A phenylalanine is the only aromatic residue in the site we are looking at, a helical surface that also carries a hydrophobic patch and a run of acidic side chains. The target is an anti-sigma factor from Nocardioides, possibly just one domain of it, and the binder is a 113-residue nanobody.

The target sequence: MTTLDDRSPAATTTAQVRMSVPADSAFVYVLRSTAASMAARLDFTLDDIEDLRIAVGEAAALLVASATPGADLECTFAVTPGEVNVTLSTPSDVPLAVVTDSFAWQVLTTLTTSCTSTHDAGFAVVNLQVNSILPPEPQGTVA

The starting nanobody: DVQLVESGGGLVQPGGSLRLSCAASESINHSTPYAWYRQGPGEQRELVAVIFSKGRVAYADSVKGRFTISRDNAKNMVYLLMSNLRPEDTAVYYCNRFSDEPWGQGTQVTVSS

Backbone model:
Amino acid sequence: MTTLDDRSPAATTTAQVRMSVPADSAFVYVLRSTAASMAARLDFTLDDIEDLRIAVGEAAALLVASATPGADLECTFAVTPGEVNVTLSTPSDVPLAVVTDSFAWQVLTTLTTSCTSTHDAGFAVVNLQVNSILPPEPQGTVA
Amino acid sequence: DVQLVESGGGLVQPGGSLRLSCAASESINHSTPYAWYRQGPGEQRELVAVIFSKGRVAYADSVKGRFTISRDNAKNMVYLLMSNLRPEDTAVYYCNRFSDEPWGQGTQVTVSS
């Protein structure tokens, strides 16, 4: 778990933020704010930050709607240069096929580079990937 | 805080076209998503189209290929161009910031022969 593989030095650093909130719409703003903060460190444009915030909010809302009563929503933000990966999960008995037929899912596929959903072992899981491959307005890294 | 006023509705025959307009009281920020919703008689309000940053859009399956959402930030306007209209498109149409409240009065679209 502390083993470092340095075969890709330009992309070997991955930072993670893990958090748990109640699966309740009142707490979704915490996830959106964290997403914006993580993206701001990666020279994401203001548009990209807003798109990511919206995508995280929609994904969280989908999971809150399907969560078992009293469940928590687990979220992991993983960043590498130019890329944010967000994994959201919650205990759920509802098949995500019903959720992925929704307009909210179309919003996710529109705003993200990749999004997937699974339902496994009593958990509903959504994975989002957003890449900042569009030209950033400023050079955000200072040497 | 931003007031949004819908207009452009009316009576149109099946297969016809209409352009709905949404006037904002303040400058439209291109990063802020705007959406069109509709509510048919006795139905719940449903999301029809959304416009996001960089001109990306999403549509309900029932209108994909027939409706086009757009915006003009210089004029503080959001539009919904509706083509090949069908009787089931009959509804009051509302414009709002995506996932926001409250709602304006909307604009009635009636598709009838």
């Amino acid at each position: 778990m502390t083993t470092l593989d340095d075969r890709s030095p330009a992309a070997t650093t991955t930072a993670q933020v893990r958090m748990s909130v109640p699966a309740d719409s009142a707490f979704v703003y915490v996830l959106r704010s964290t997403a914006a903060s993580m993206a701001a460190r990666l020279d994401f444009t203001l548009d990209d930050i807003e798109d990511l915030r919206i995508a995280v909010g929609e994904a969280a809302a989908l999971l809150v709607a399907s969560a078992t009563p009293g469940a928590d929503l687990e979220c992991t933000f993983a960043v590498t240069p130019g890329e944010v990966n967000v994994t959201l999960s919650t205990p759920s008995d509802v098949p995500l096929a019903v959720v992925t037929d929704s307009f909210a899912w179309q919003v996710l596929t529109t705003l993200t580079t990749s999004c997937t959903s699974t339902h496994d072992a009593g958990f509903a899981v959504v994975n989002l990937q957003v890449n900042s491959i569009l030209p950033p307005e400023p050079q955000g890294t200072v040497a | 805080d931003v007031q949004l006023v819908e207009s452009g509705g009316g009576l149109v025959q099946p297969g016809g076209s209409l352009r709905l307009s949404c006037a904002a009281s303040e400058s439209i920020n291109h990063s802020t998503p705007y959406a069109w919703y509709r509510q048919g008689p006795g139905e719940q309000r449903e999301l029809v189209a959304v416009i996001f940053s960089k001109g990306r859009v999403a549509y309900a399956d029932s209108v994909k290929g027939r409706f086009t959402i757009s915006r003009d930030n210089a004029k503080n306007m959001v539009y919904l161009l509706m083509s090949n209209l069908r009787p089931e498109d009959t509804a009051v149409y509302y414009c709002n910031r995506f996932s926001d409240e409250p709602w304006g009065q909307g604009t009635q679209v009636t598709v009838s022969s």

We number residues sequentially along each chain, without an antibody scheme. Every structure here is predicted, and every change in binding is a computational model's assessment of that structure, never a measurement.

At the start, the binder's CDR2 loop faces the target's Asp47, Asp48 and Asp51, as well as its hydrophobic Ile54, Val107 and Leu111. CDR1 and CDR3 also touch Ile54, while the framework and CDR2 share the target's phenylalanine, Phe103. Each design makes one mutation in the running best, initially this starting nanobody.

## Design 1: p.Arg56Gln

The mutation p.Arg56Gln in CDR2 is predicted to impair binding. The binder's arginine forms a salt bridge with target Asp51, packs against Thr110 and hydrogen-bonds to that threonine's backbone. Glutamine is shorter and neutral, so it cannot keep the salt bridge, and the model finds no reliable placement for this variant.

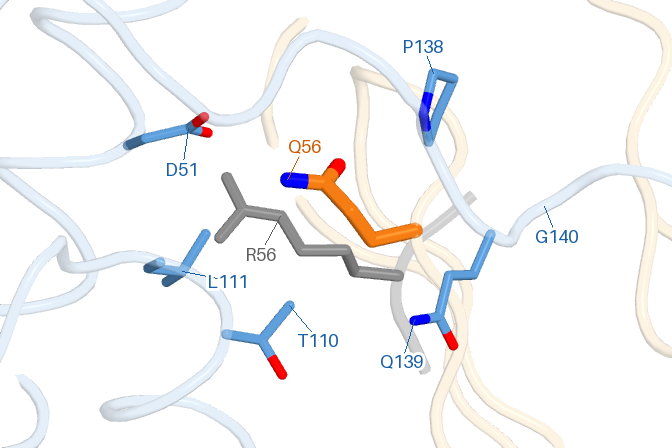
The p.Arg56Gln mutation near target Asp51, Thr110 and Leu111, with the old side chain in gray, the new one in orange and target residues in blue. Only one of the repeated predictions is pictured each time, with dashes for its possible hydrogen bonds; only those that persist from model to model count as bonds in the text.

## Design 2: p.Phe52Leu

With p.Phe52Leu, also in CDR2, predicted affinity is essentially unchanged. The phenylalanine rests on target Ile54, Val107 and Leu111, whereas leucine rests on Thr110 and Leu111. One hydrophobic contact seems able to stand in for another. We keep Phe52.

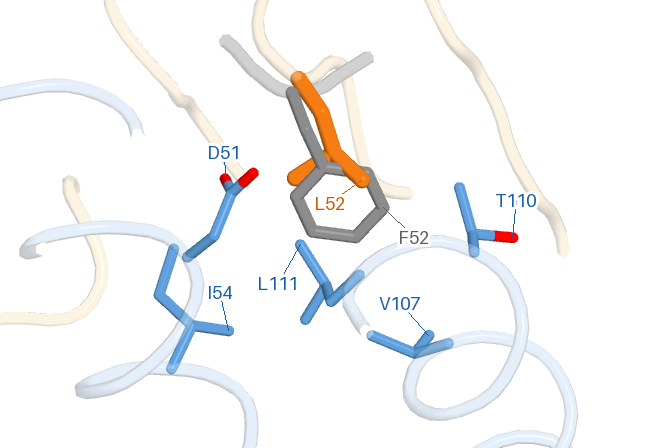
The p.Phe52Leu mutation among target Ile54, Val107, Thr110 and Leu111.

## Design 3: p.Lys54Asn

Elsewhere in CDR2, p.Lys54Asn scores far below the running best. The binder's lysine pairs with target Asp48, and with asparagine the complex cannot be modelled confidently. Removing a positive charge beside a cluster of aspartates is the likely cost.

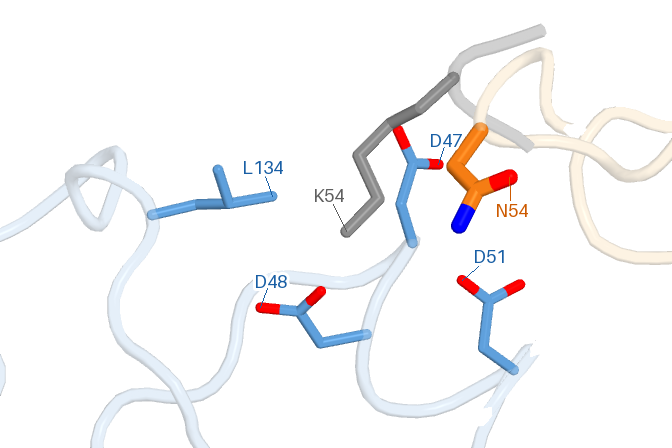
The p.Lys54Asn variant laid onto the earlier design's pose, near target Asp47, Asp48 and Asp51.

## Design 4: p.Phe52Tyr

The mutation p.Phe52Tyr is predicted to diminish binding sharply. Tyrosine adds just a hydroxyl to the ring that sits on target Ile54, Val107 and Leu111, yet no dependable binding mode emerges. Since leucine is tolerated, we might infer that this patch has no room, or no partner, for a polar tip.

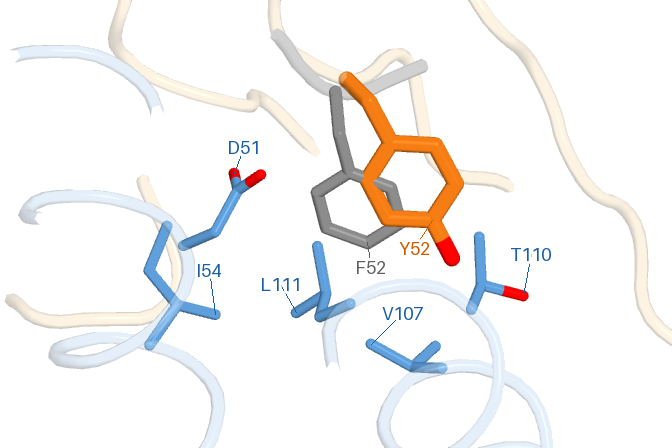
The p.Phe52Tyr mutation beside target Ile54, Val107 and Leu111.

## Design 5: p.Lys54Thr

By the score, p.Lys54Thr is far inferior to the running best. Short, branched and uncharged, threonine cannot reproduce the lysine's salt bridge to target Asp48, and the nanobody's placement becomes uncertain. As with asparagine, polarity alone appears insufficient.

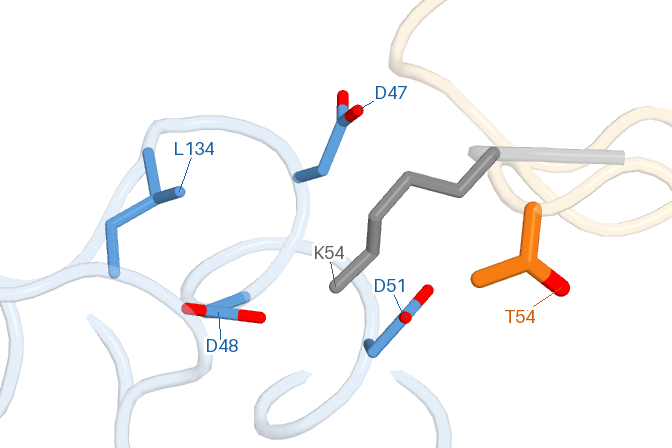
The p.Lys54Thr mutation facing target Asp47, Asp48 and Asp51.

## Design 6: p.Ser53Leu

Predicted affinity is much lower with p.Ser53Leu. This CDR2 serine tucks against target Asp47 and hydrogen-bonds to Asp51, while the leucine variant yields no trustworthy pose. Leucine has no hydroxyl, and it probably forces nonpolar bulk against charged groups.

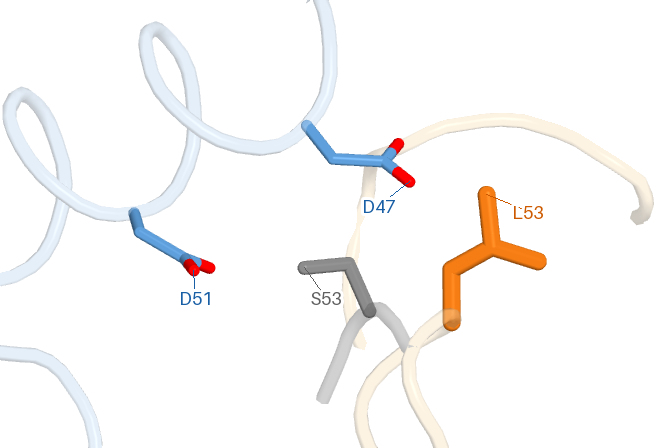
The p.Ser53Leu mutation next to target Asp47 and Asp51.

## Design 7: p.Arg56Ala

The p.Arg56Ala design scores below the running best. Alanine only grazes target Thr110, and the arginine's salt bridge to Asp51 and hydrogen bond to the Thr110 backbone are gone. A methyl group offers neither the reach nor the chemistry for those interactions.

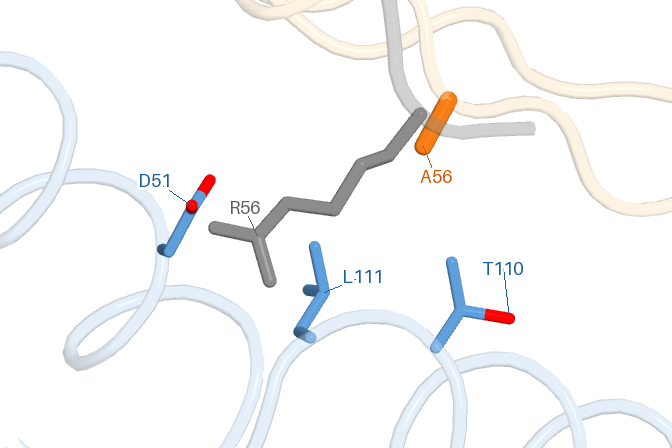
The p.Arg56Ala mutation near target Asp51 and Thr110.

## Design 8: p.Arg56Ser

At the same position, p.Arg56Ser is predicted to diminish binding. Serine can donate a hydrogen bond, but it is presumably too short to link target Asp51 and Thr110 as arginine does. The model does not settle on a convincing complex.

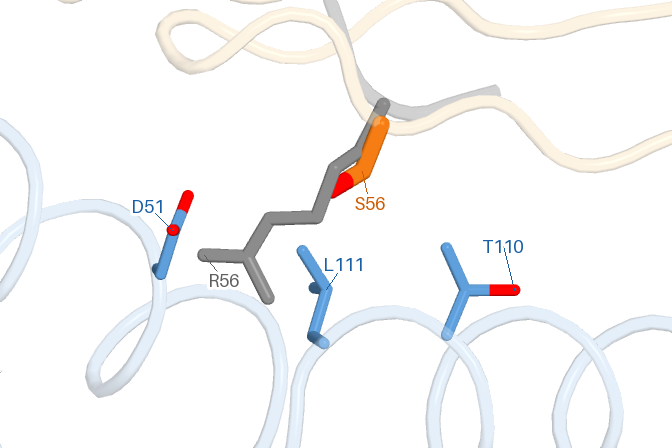
The p.Arg56Ser mutation with target Asp51, Thr110 and Leu111.

## Design 9: p.Ser53Tyr

The mutation p.Ser53Tyr is predicted to impair binding severely. In place of the serine's close fit with target Asp47 and Asp51, we get an uncertain pose. Tyrosine retains a hydroxyl, though at the end of a large ring, so taken with leucine it suggests that size is the problem.

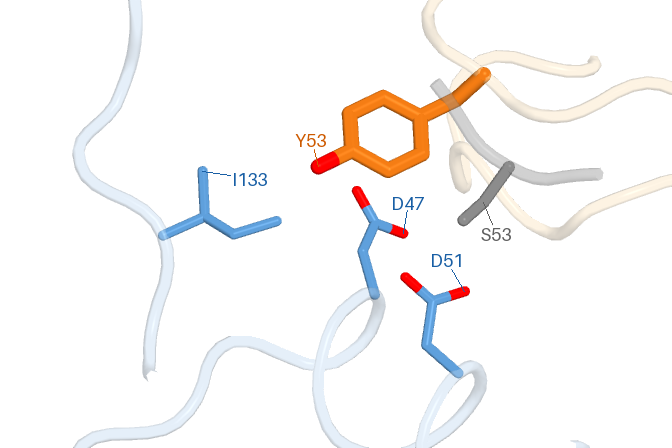
The p.Ser53Tyr mutation beside target Asp47, Asp51 and Ile133.

## Design 10: p.Arg56Tyr

With p.Arg56Tyr, the design scores far below the running best. Tyrosine has length, but lacks the charge and flexibility with which arginine engages target Asp51 and Thr110. No credible pose is available to show what the ring does instead.

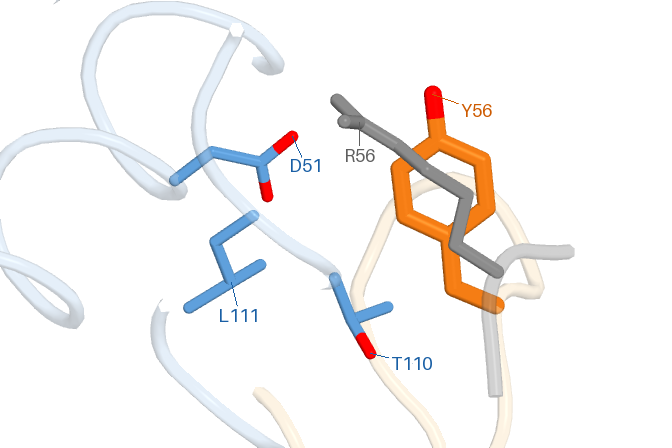
The p.Arg56Tyr mutation near target Asp51, Thr110 and Leu111.

## Design 11: p.Ser99Gln

In CDR3, p.Ser99Gln is predicted to improve binding. The serine hardly reaches target Glu58, whereas glutamine hydrogen-bonds to it. The longer side chain apparently closes the gap and presents an amide donor to the carboxylate. This design becomes the running best.

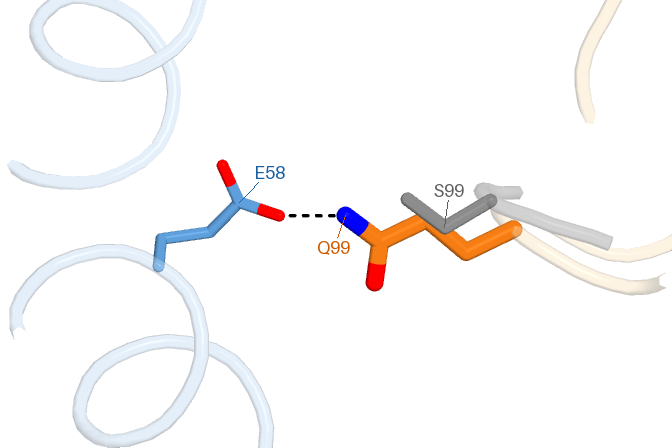
The p.Ser99Gln mutation beside target Glu58.

## Design 12: p.Tyr59Met

The CDR2 mutation p.Tyr59Met scores level with the running best. Both tyrosine and methionine hydrogen-bond to target Gln106 through the binder's backbone, which would explain why the side chain makes little difference. Tyr59 stays.

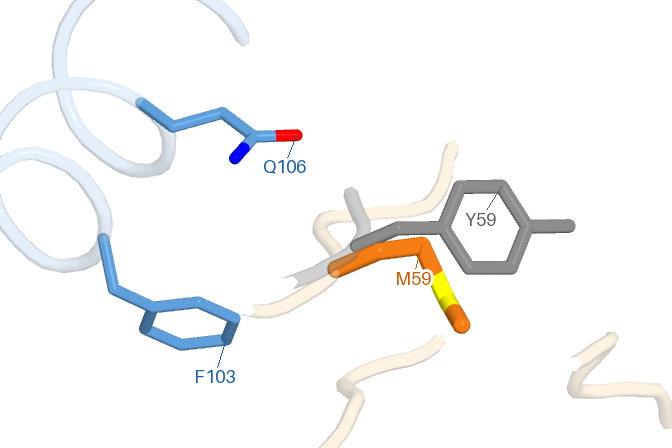
The p.Tyr59Met mutation near target Phe103 and Gln106.

## Design 13: p.Ala58Leu

Next door, p.Ala58Leu is predicted to boost binding. In the running best, alanine touches target Phe103 and Gln106, and leucine keeps these contacts while extending to Val107. The binder gives up the Tyr59 backbone bond to Gln106 and the packing of its Ala60 on Phe103, but fuller coverage of the hydrophobic surface seems to outweigh that. We carry Leu58 forward alongside Gln99.

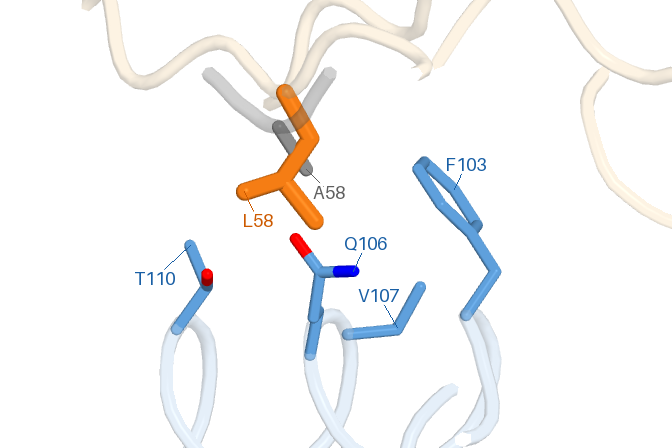
The p.Ala58Leu mutation against target Phe103, Gln106 and Val107.

## Design 14: p.Arg56Tyr

Made now with Leu58 and Gln99 in place, p.Arg56Tyr is inferior to the running best by the score. Tyrosine packs on target Thr110, but loses the arginine's bond to that backbone and its salt bridge to Asp51.

The rest of the binder adjusts: its Lys54 pairs with Asp51 and its Gln99 meets target Ile54, while its His30 and Ser53 lose their contacts with Asp47. The gains evidently do not make up for the losses, and Arg56 remains.

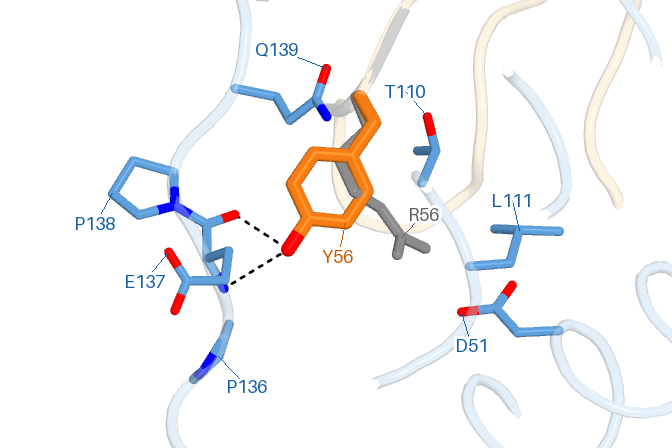
The p.Arg56Tyr mutation in the updated nanobody, near target Asp51, Thr110 and Leu111.

## Design 15: p.Lys54Asp

Predicted affinity is far lower with p.Lys54Asp. In the running best, the lysine lies against target Asp47 and Ile133 and forms a salt bridge with Asp48, while aspartate holds no stable contact. The binder's His30 and Ser53 also let go of Asp47, and its Arg56 loses Asp51. Neutral replacements already score poorly, so the missing positive charge is the likely common cause, perhaps compounded here by repulsion.

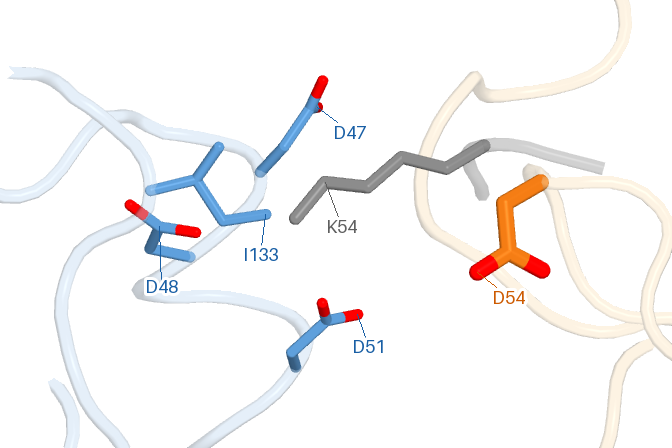
The p.Lys54Asp mutation facing target Asp47, Asp48, Asp51 and Ile133.

## Design 16: p.Pro33Ser

In CDR1, p.Pro33Ser scores above the running best. Proline packs on target Ile54, whereas serine hydrogen-bonds through its backbone to Glu50. Proline has no backbone NH to donate, so freeing that group is a plausible reason for the gain.

Other contacts shift too. The binder's Ser31 reaches target Leu46 and its Lys54 gains a salt bridge to Asp51, although its His30 loses the bond to Asp47 and its Arg97 comes close to the similarly charged target Arg53. We cannot assign the gain to any one contact, but we keep Ser33.

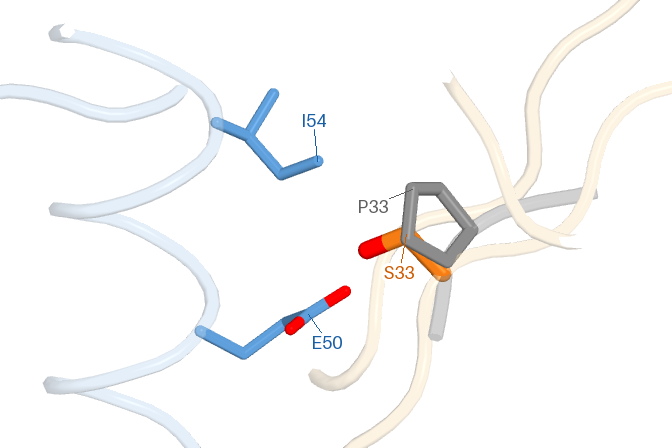
The p.Pro33Ser mutation near target Glu50 and Ile54.

## What this target wants

The best design overall combines p.Pro33Ser, p.Ala58Leu and p.Ser99Gln. Its predicted affinity is far higher than that of the starting nanobody, and its interface is modelled with confidence.

Its sequence: DVQLVESGGGLVQPGGSLRLSCAASESINHSTSYAWYRQGPGEQRELVAVIFSKGRVLYADSVKGRFTISRDNAKNMVYLLMSNLRPEDTAVYYCNRFQDEPWGQGTQVTVSS

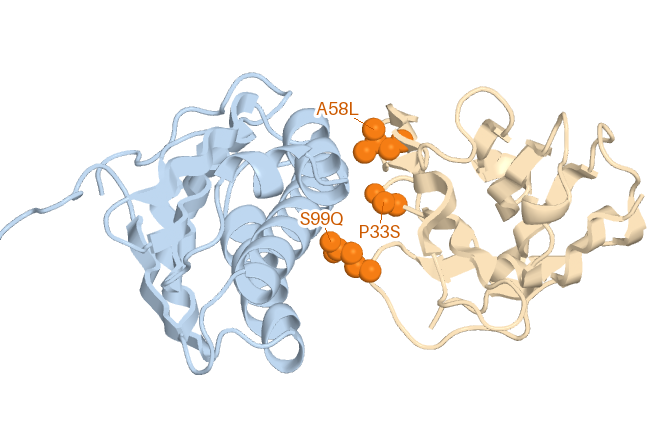
The whole final complex, with the target in pale blue, the binder in pale orange and side chains that differ from the start as orange spheres.

Toward the target's aspartates, the predictions favor long, positive side chains flanking a small one. The binder's Lys54 pairs with Asp48 and Asp51, and its Ser53 fits against Asp47. Its Arg56 scores above every replacement tried, although the final model shows it holding Thr110 without the earlier salt bridge.

Over the target's Phe103, Val107 and Leu111, they favor nonpolar packing: phenylalanine or leucine at binder position 52, and leucine over alanine at 58. The binder's Leu47, Val50 and Phe98 also pack on this side of the site, but are untested by mutation. Its position 59 accepts methionine as readily as tyrosine.

For the target's glutamates, they favor hydrogen-bond donors that can reach: the backbone of binder Ser33 for Glu50, which also pairs with binder Arg97, and the side chain of binder Gln99 for Glu58.

What the predictions advise against in the binder is a neutral or acidic residue at 54, giving up the arginine at 56, bulk at 53, and a hydroxyl on the ring at 52.